# Shaping a nanobody against a bacterial SnoaL-like protein

## The starting interface

The target is a bacterial SnoaL-like domain-containing protein: MSAAETRRAMERWYDDMWSKKAFELVPEIAGPVYTRHEPNGTRAITAEEYRDQLLQFGPNLDVQELTYRLVVEDDMVTAIGRWKLNGAVQHWVQAFRVQNGKLVETWLSGIASDCEW

The binder starts as this 118-residue nanobody: QVQLVESGGGLVQAGGSLRLSCAASRSMSAFNIVGWYRQAPGKQRELVADITSRGSTNYADSVKGRFTIARDNAKNTAYLQMNSLKPEDTAVYYCNAKFYAPTVVSLWGQGTQVTVSS

Folding the sequences together gives this model.
Amino acid sequence: MSAAETRRAMERWYDDMWSKKAFELVPEIAGPVYTRHEPNGTRAITAEEYRDQLLQFGPNLDVQELTYRLVVEDDMVTAIGRWKLNGAVQHWVQAFRVQNGKLVETWLSGIASDCEW
Amino acid sequence: QVQLVESGGGLVQAGGSLRLSCAASRSMSAFNIVGWYRQAPGKQRELVADITSRGSTNYADSVKGRFTIARDNAKNTAYLQMNSLKPEDTAVYYCNAKFYAPTVVSLWGQGTQVTVSS
Repeated sequence: MSAAETRRAMERWYDDMWSKKAFELVPEIAGPVYTRHEPNGTRAITAEEYRDQLLQFGPNLDVQELTYRLVVEDDMVTAIGRWKLNGAVQHWVQAFRVQNGKLVETWLSGIASDCEW
Repeated sequence: QVQLVESGGGLVQAGGSLRLSCAASRSMSAFNIVGWYRQAPGKQRELVADITSRGSTNYADSVKGRFTIARDNAKNTAYLQMNSLKPEDTAVYYCNAKFYAPTVVSLWGQGTQVTVSS
């Protein structure tokens, strides 16, 4: 897996899927299993299950000003991101594993979620 | 769009009980965490209890043993059973549903008043 392919997958995730709320793209960019290490525990879900979750909650989300930086090493990518969500600025650090051009695992950082950059 | 509607608040004497309900307009199981926060006048909003999609619960120390949170996916509703109520439980209670995206994203209800008289 090349760093360029890894970077492209993350660019589709943020530029297309999140910025445009094109949640139907989730199974194209992630999966077939997309393991999520979240503050309340780990979920091994399918990309389709995550898409369906986003479709249900997504209409309540006004996503603006999404910007990010990527640090890529081998099959791992770390995103340092910022958006204005429903009028509030939020920052994050989120790591991903990419296999065969798809996002298969992610770590949501609890350390960065409460911090301002 | 998803809406959260609280009910079950009101006036109750100390030592009494109330059950709060939070009805979601869409499948409750789609949210990672559903729970209750409260805010008394002049104070910050604080967590009371929450429950994950897998059924794991978390309670504020001040309510442990008195309050019980439950989730009924068939009715798209979460419940907060409040027993042995005290005047210091007086607050507006807000339903909260959390979704994990890059960040923790919250959806809030409008709130229901709980008043505990001594």

All structures and binding outcomes here come from computation, not measurement. Numbering runs sequentially along each chain, not by an antibody scheme.

The binder's CDR3 loop reaches target Trp18, Trp83 and Trp92 and hydrogen-bonds to Arg36 and Tyr50. CDR1 and the N-terminus lie along the target's helical stretch from Gln53 to Asn60. Each mutant is compared with the parent sequence, the best design so far.

## The tryptophan pocket and neighbouring helix

Would p.Ala101Met and p.Leu107Glu strengthen the binder's grip? Ala101 rests on target Trp18, and Leu107 on target Phe57 and Asn60.

Prediction: No, they weaken it greatly. No reliable bound arrangement emerges, so crowding at 101 and an ill-placed charge at 107 are only guesses.

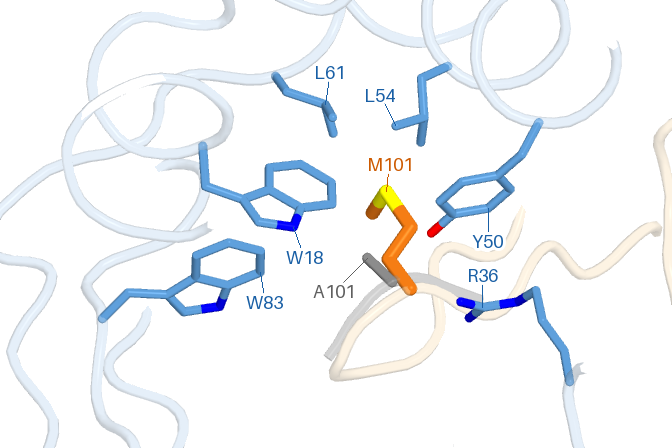
p.Ala101Met near target Trp18, Tyr50 and Trp83, with old side chains gray, new ones orange and target residues blue. These views use one predicted model apiece and draw its polar contacts as dashes; some don't hold up in repeat predictions, and the text doesn't count them.

Would p.Ala30Ile and p.Pro102Met be a step backward? Ala30's backbone hydrogen-bonds to target Gln53, and Pro102 meets the three target tryptophans.

Prediction: No, a step forward, and this becomes the parent sequence. Ile30 lies against target Gln53, Gln56 and Phe57, while Met102 adds target Tyr14. Both plausibly bury more nonpolar surface.

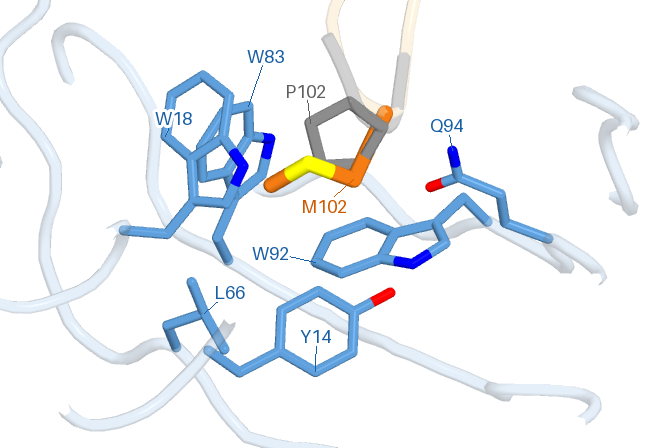
p.Pro102Met among target Tyr14, Trp18, Trp83 and Trp92.

Can you tell whether p.Ser27Asp and p.Ile30Thr improve or worsen binding? Ser27 grazes target Gln56, and Ile30 covers Gln53, Gln56 and Phe57.

Prediction: They worsen it. Both new residues hydrogen-bond to target Gln56, but Thr30 loses Phe57. Polar bonds may not repay the lost packing.

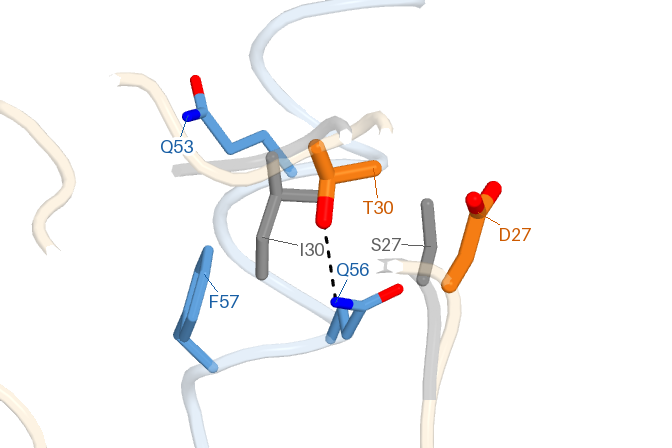
p.Ile30Thr and p.Ser27Asp beside target Gln53, Gln56 and Phe57.

## Around target Glu38 and Phe57

Verdict on p.Phe31Leu, p.Ile33Ala and p.Tyr100Asp? Phe31 touches target Phe57, and Ile33 brushes Asn40. Tyr100 spans target Glu38, Pro39, Asn40 and Leu108, its backbone bonded to Arg36.

Prediction: Strongly detrimental. Leu31 keeps target Phe57, Ala33 loses contact, and Asp100 gives up Pro39 and Asn40 while placing its charge near Glu38. Repulsion or the missing rings could be responsible.

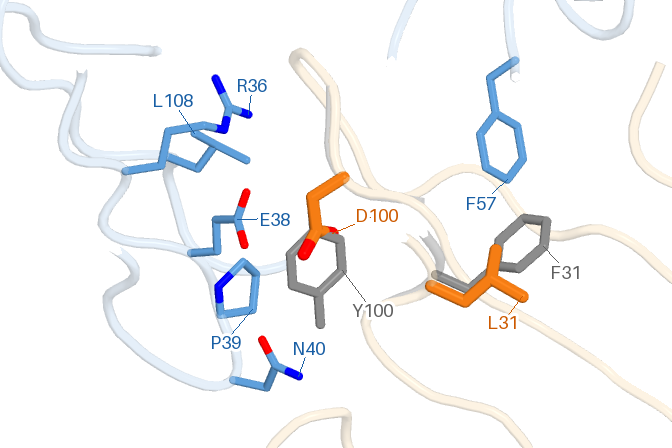
p.Tyr100Asp and p.Phe31Leu with target Arg36, Glu38 and Phe57.

What happens to affinity with p.Arg26Ile, p.Phe31Leu and p.Val105Asp? Arg26 skims target Gln56, Phe31 meets Phe57, and Val105 touches Phe57 and Leu85.

Prediction: Affinity falls sharply. Ile26 and Leu31 both contact target Phe57, but Asp105 keeps only Leu85. A charge probably suits this greasy patch poorly, though Leu31 may share the blame.

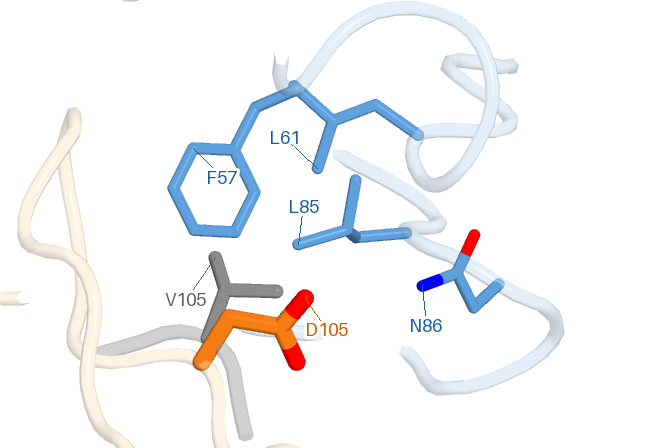
p.Val105Asp near target Phe57, Leu61 and Leu85.

Would p.Ser27Pro, p.Ile33Val and p.Phe99Leu tighten the grip? Ser27 and Ile33 lightly touch target Gln56 and Asn40 respectively. Phe99 lies across target Gln53, Leu54 and Phe57.

Prediction: No, they loosen it. Pro27 stays peripheral and Val33 settles against target Asn40, but Leu99 misses Leu54, suggesting that the ring's reach matters.

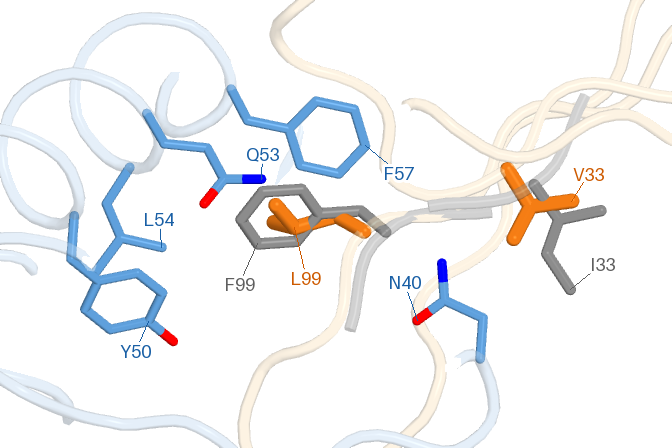
p.Phe99Leu and p.Ile33Val with target Asn40, Leu54 and Phe57.

Would p.Arg26Trp, p.Tyr100Gln and p.Leu107Trp set the binder back? Arg26 grazes target Gln56, Tyr100 covers Glu38 to Asn40 and Leu108, and Leu107 now only brushes Phe57 and Asn60.

Prediction: Yes, binding worsens greatly. Trp26 meets target Gln56, Trp107 meets Phe57, and Gln100 loses Asn40. Binder Gln1 lets go of target Pro59 and Asn60, perhaps displaced by the added bulk.

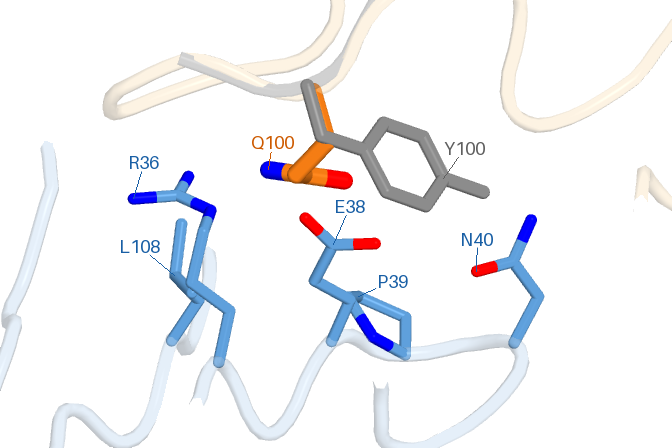
p.Tyr100Gln beside target Arg36, Glu38, Pro39 and Asn40.

## The pocket and its edges

Do p.Ile33Leu, p.Met102Trp and p.Val105Ile improve or worsen binding? Ile33 skims target Asn40, Met102 contacts Tyr14 and the tryptophans, and Val105 touches Phe57 and Leu85.

Prediction: They worsen it greatly. Leu33 and Ile105 keep the same partners, but Trp102 trades target Tyr14 for Leu85, and binder Thr103 stops packing against target Gln90. Tryptophan may be too bulky to seat deeply.

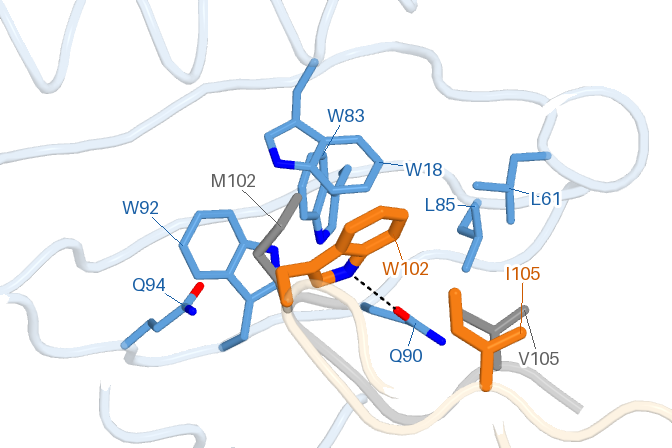
p.Met102Trp and p.Val105Ile among target Trp18, Trp83, Leu85 and Trp92.

Verdict on p.Phe31Gln, p.Tyr100Leu and p.Leu107Phe? Phe31 rests on target Phe57, Tyr100 covers Glu38 to Asn40 and Leu108, and Leu107 grazes Phe57 and Asn60.

Prediction: Highly detrimental. Phe107 sits more firmly on both partners, but Leu100 loses target Asn40 and Gln31 makes no lasting contact. Losing aromatic packing at 31 is one plausible cost.

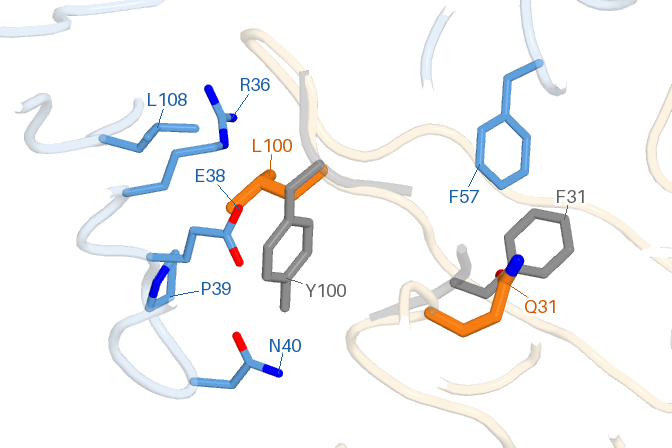
p.Tyr100Leu and p.Phe31Gln with target Glu38, Asn40 and Phe57.

How does affinity respond to p.Ile33Lys, p.Thr52Arg and p.Leu107Asp? Ile33 and CDR2's Thr52 brush target Asn40, while Leu107 skims Phe57 and Asn60.

Prediction: Affinity falls steeply. The binder finds no dependable placement, leaving no contacts to interpret. The three new charges may be costly to shield from water.

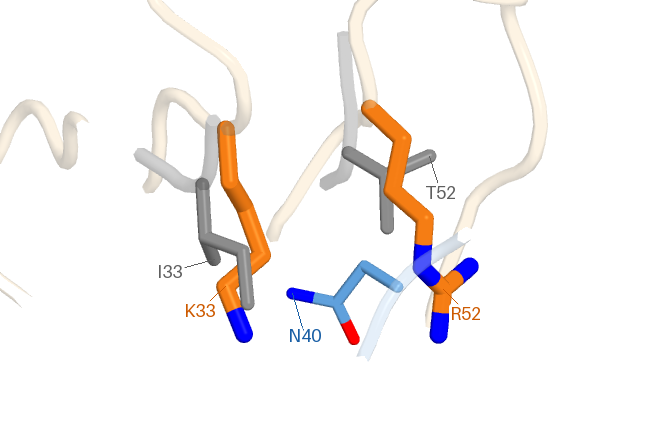
p.Ile33Lys and p.Thr52Arg near target Asn40.

Would p.Ser27Leu, p.Ile30Leu and p.Phe99Ile strengthen the grip? Ser27 grazes target Gln56. Ile30 and Phe99 share target Gln53 and Phe57, also reaching Gln56 and Leu54 respectively.

Prediction: No, they weaken it. Leu27 has no steady partner, Leu30 loses target Phe57, and Ile99 loses Leu54. Shape seems to matter as well as hydrophobicity.

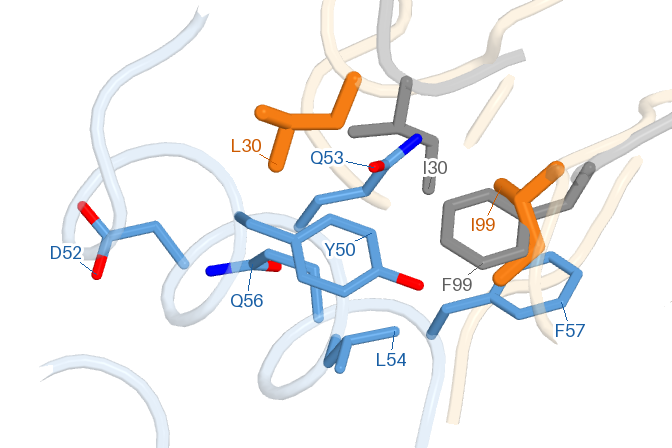
p.Ile30Leu and p.Phe99Ile along target Gln53, Leu54, Gln56 and Phe57.

Would p.Ile33Ala, p.Tyr100Glu and p.Met102Ile be a step backward? Ile33 brushes target Asn40, Tyr100 covers Glu38 to Asn40 and Leu108, and Met102 contacts Tyr14 and the tryptophans.

Prediction: No, a step forward, giving a new parent sequence. Ala33 stays marginal, and Ile102 keeps all four aromatic partners. Glu100 packs less widely, but its backbone bonds to target Tyr50 as well as Arg36. That bond or isoleucine's stiffer shape may help. Glu100 sits near target Glu38, so like charge alone is unlikely to explain the Asp100 mutant.

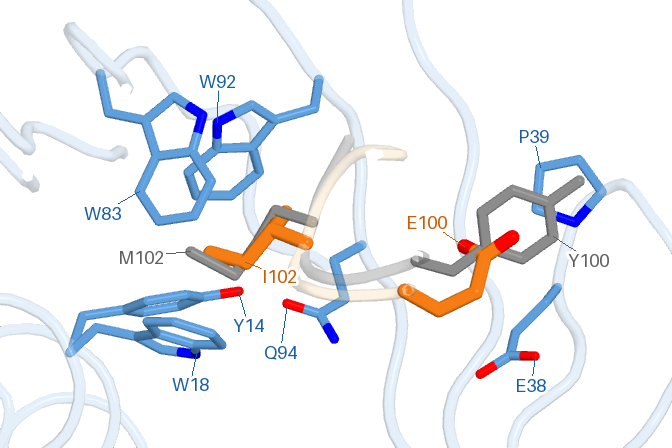
p.Tyr100Glu and p.Met102Ile with target Tyr14, Trp18, Glu38 and Trp92.

## CDR1 and the tip of CDR3

Can you tell whether p.Ile30Tyr and p.Asn32Arg help or hurt? Ile30 covers target Gln53, Gln56 and Phe57, and Asn32 hydrogen-bonds to Glu38.

Prediction: They hurt binding badly. Tyr30 loses target Gln56, and Arg32 lies against Asn40 instead of pairing with Glu38. Both may be too large for their sites.

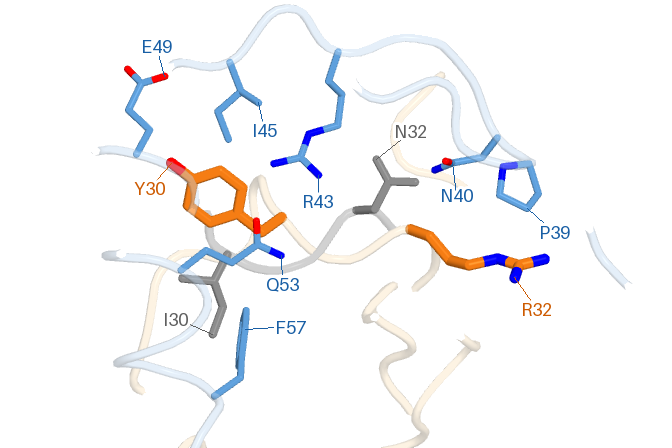
p.Ile30Tyr and p.Asn32Arg near target Asn40, Gln53 and Phe57.

Verdict on p.Phe31Met, p.Ala101Leu and p.Ile102Gly? Phe31 touches target Phe57. Ala101 meets target Trp18 and Trp83 and bonds to Arg36, while Ile102 fills the aromatic pocket.

Prediction: Severely detrimental. Met31 loses contact, Leu101 moves to target Gln53, Leu54 and Phe57, and Gly102 only skims the pocket. The loop has probably lost its anchor.

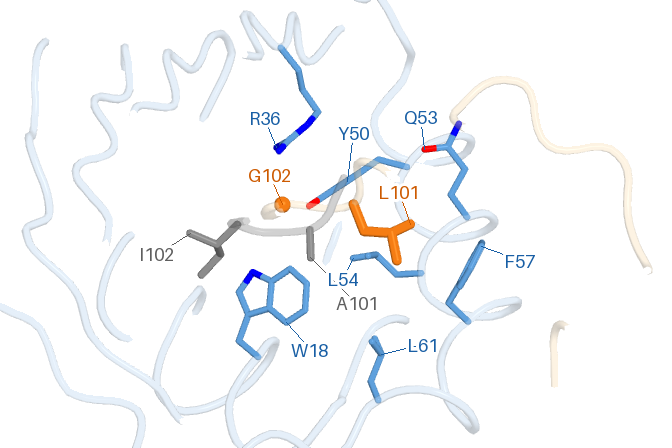
p.Ala101Leu and p.Ile102Gly near target Trp18, Tyr50, Leu54 and Phe57.

What happens to affinity with p.Glu100Tyr, p.Ile102Pro and p.Ser106Gln? Glu100's backbone bonds to target Arg36 and Tyr50, Ile102 reaches Tyr14 and the tryptophans, and Ser106 has no steady partner.

Prediction: Affinity drops sharply. Tyr100 gains target Pro39 and Asn40 but loses both backbone bonds, Pro102 misses Tyr14, and Gln106 stays free. Those bonds and pocket depth seem to outweigh broad surface coverage.

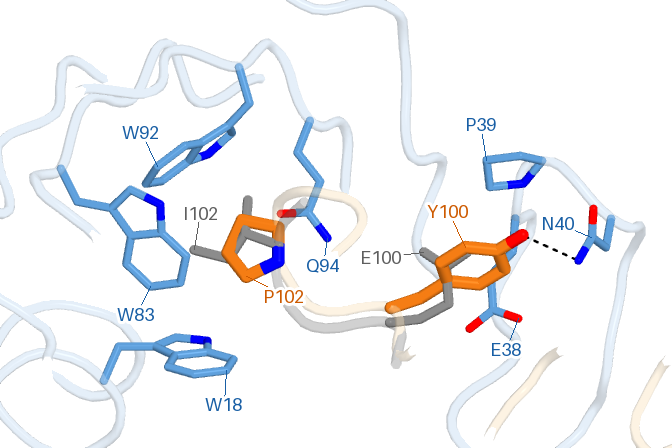
p.Glu100Tyr and p.Ile102Pro with target Trp18, Glu38, Asn40 and Trp92.

## The rim

Would p.Arg26Ser, p.Val104Thr and p.Ser106Asp strengthen the grip? Arg26 grazes target Gln56, Val104 brushes Pro39, and Ser106 makes no lasting contact.

Prediction: Yes, they strengthen it, and this becomes the parent sequence. Their own contacts hardly change, so the cause is unclear. Elsewhere, binder Leu107 settles on target Phe57 and binder Glu100 no longer crowds target Glu38, hinting at a small loop adjustment.

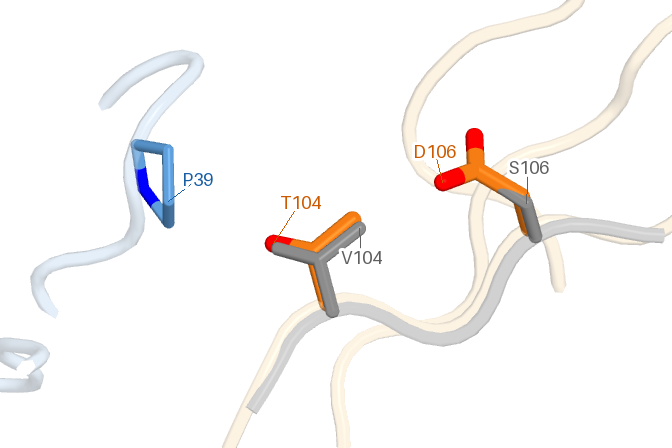
p.Val104Thr and p.Ser106Asp, with target Pro39.

Would p.Ser29Asn and p.Ala33Gly be a step backward? Ser29 skims target Gln53, and Ala33 skims Asn40.

Prediction: No, more like standing still, and the parent sequence stays. Both contacts remain faint, which probably explains the indifference.

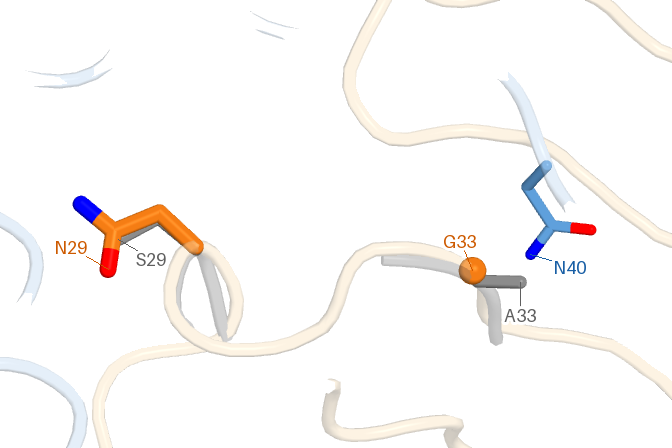
p.Ser29Asn and p.Ala33Gly, with target Asn40.

## What this target wants

The best design carries p.Arg26Ser, p.Ala30Ile, p.Ile33Ala, p.Tyr100Glu, p.Pro102Ile, p.Val104Thr and p.Ser106Asp. It is predicted to bind far better than the start, with a confidently modelled interface.

Its sequence is: QVQLVESGGGLVQAGGSLRLSCAASSSMSIFNAVGWYRQAPGKQRELVADITSRGSTNYADSVKGRFTIARDNAKNTAYLQMNSLKPEDTAVYYCNAKFEAITTVDLWGQGTQVTVSS

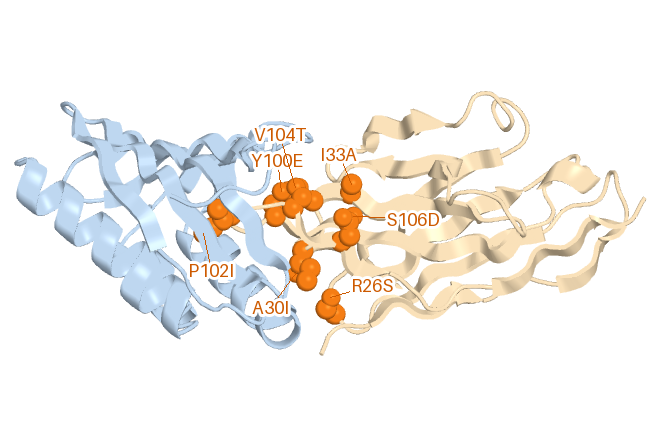
The whole final complex, with the target pale blue, the binder pale orange and side chains that differ from the start as orange spheres.

Because mutations came in groups, individual roles are inferred. The predictions favor a medium-sized hydrophobic residue at binder position 102, reaching target Tyr14 among the tryptophans, with a small Ala101 beside it. They favor Glu100, its backbone bonded to target Arg36 and Tyr50, and Asn32 bonded to target Glu38.

Around target Phe57, they favor binder Ile30, aromatic Phe31 and Phe99, and nonpolar Val105 and Leu107, with Gln1 and Val2 holding the Pro59 and Asn60 edge. Small polar or acidic residues suit rim positions 26, 104 and 106.

They argue against charge at 105 or 107, extra bulk at 30, 32, 101 or 107, tryptophan or glycine at 102, and giving up the rings at 31 and 99.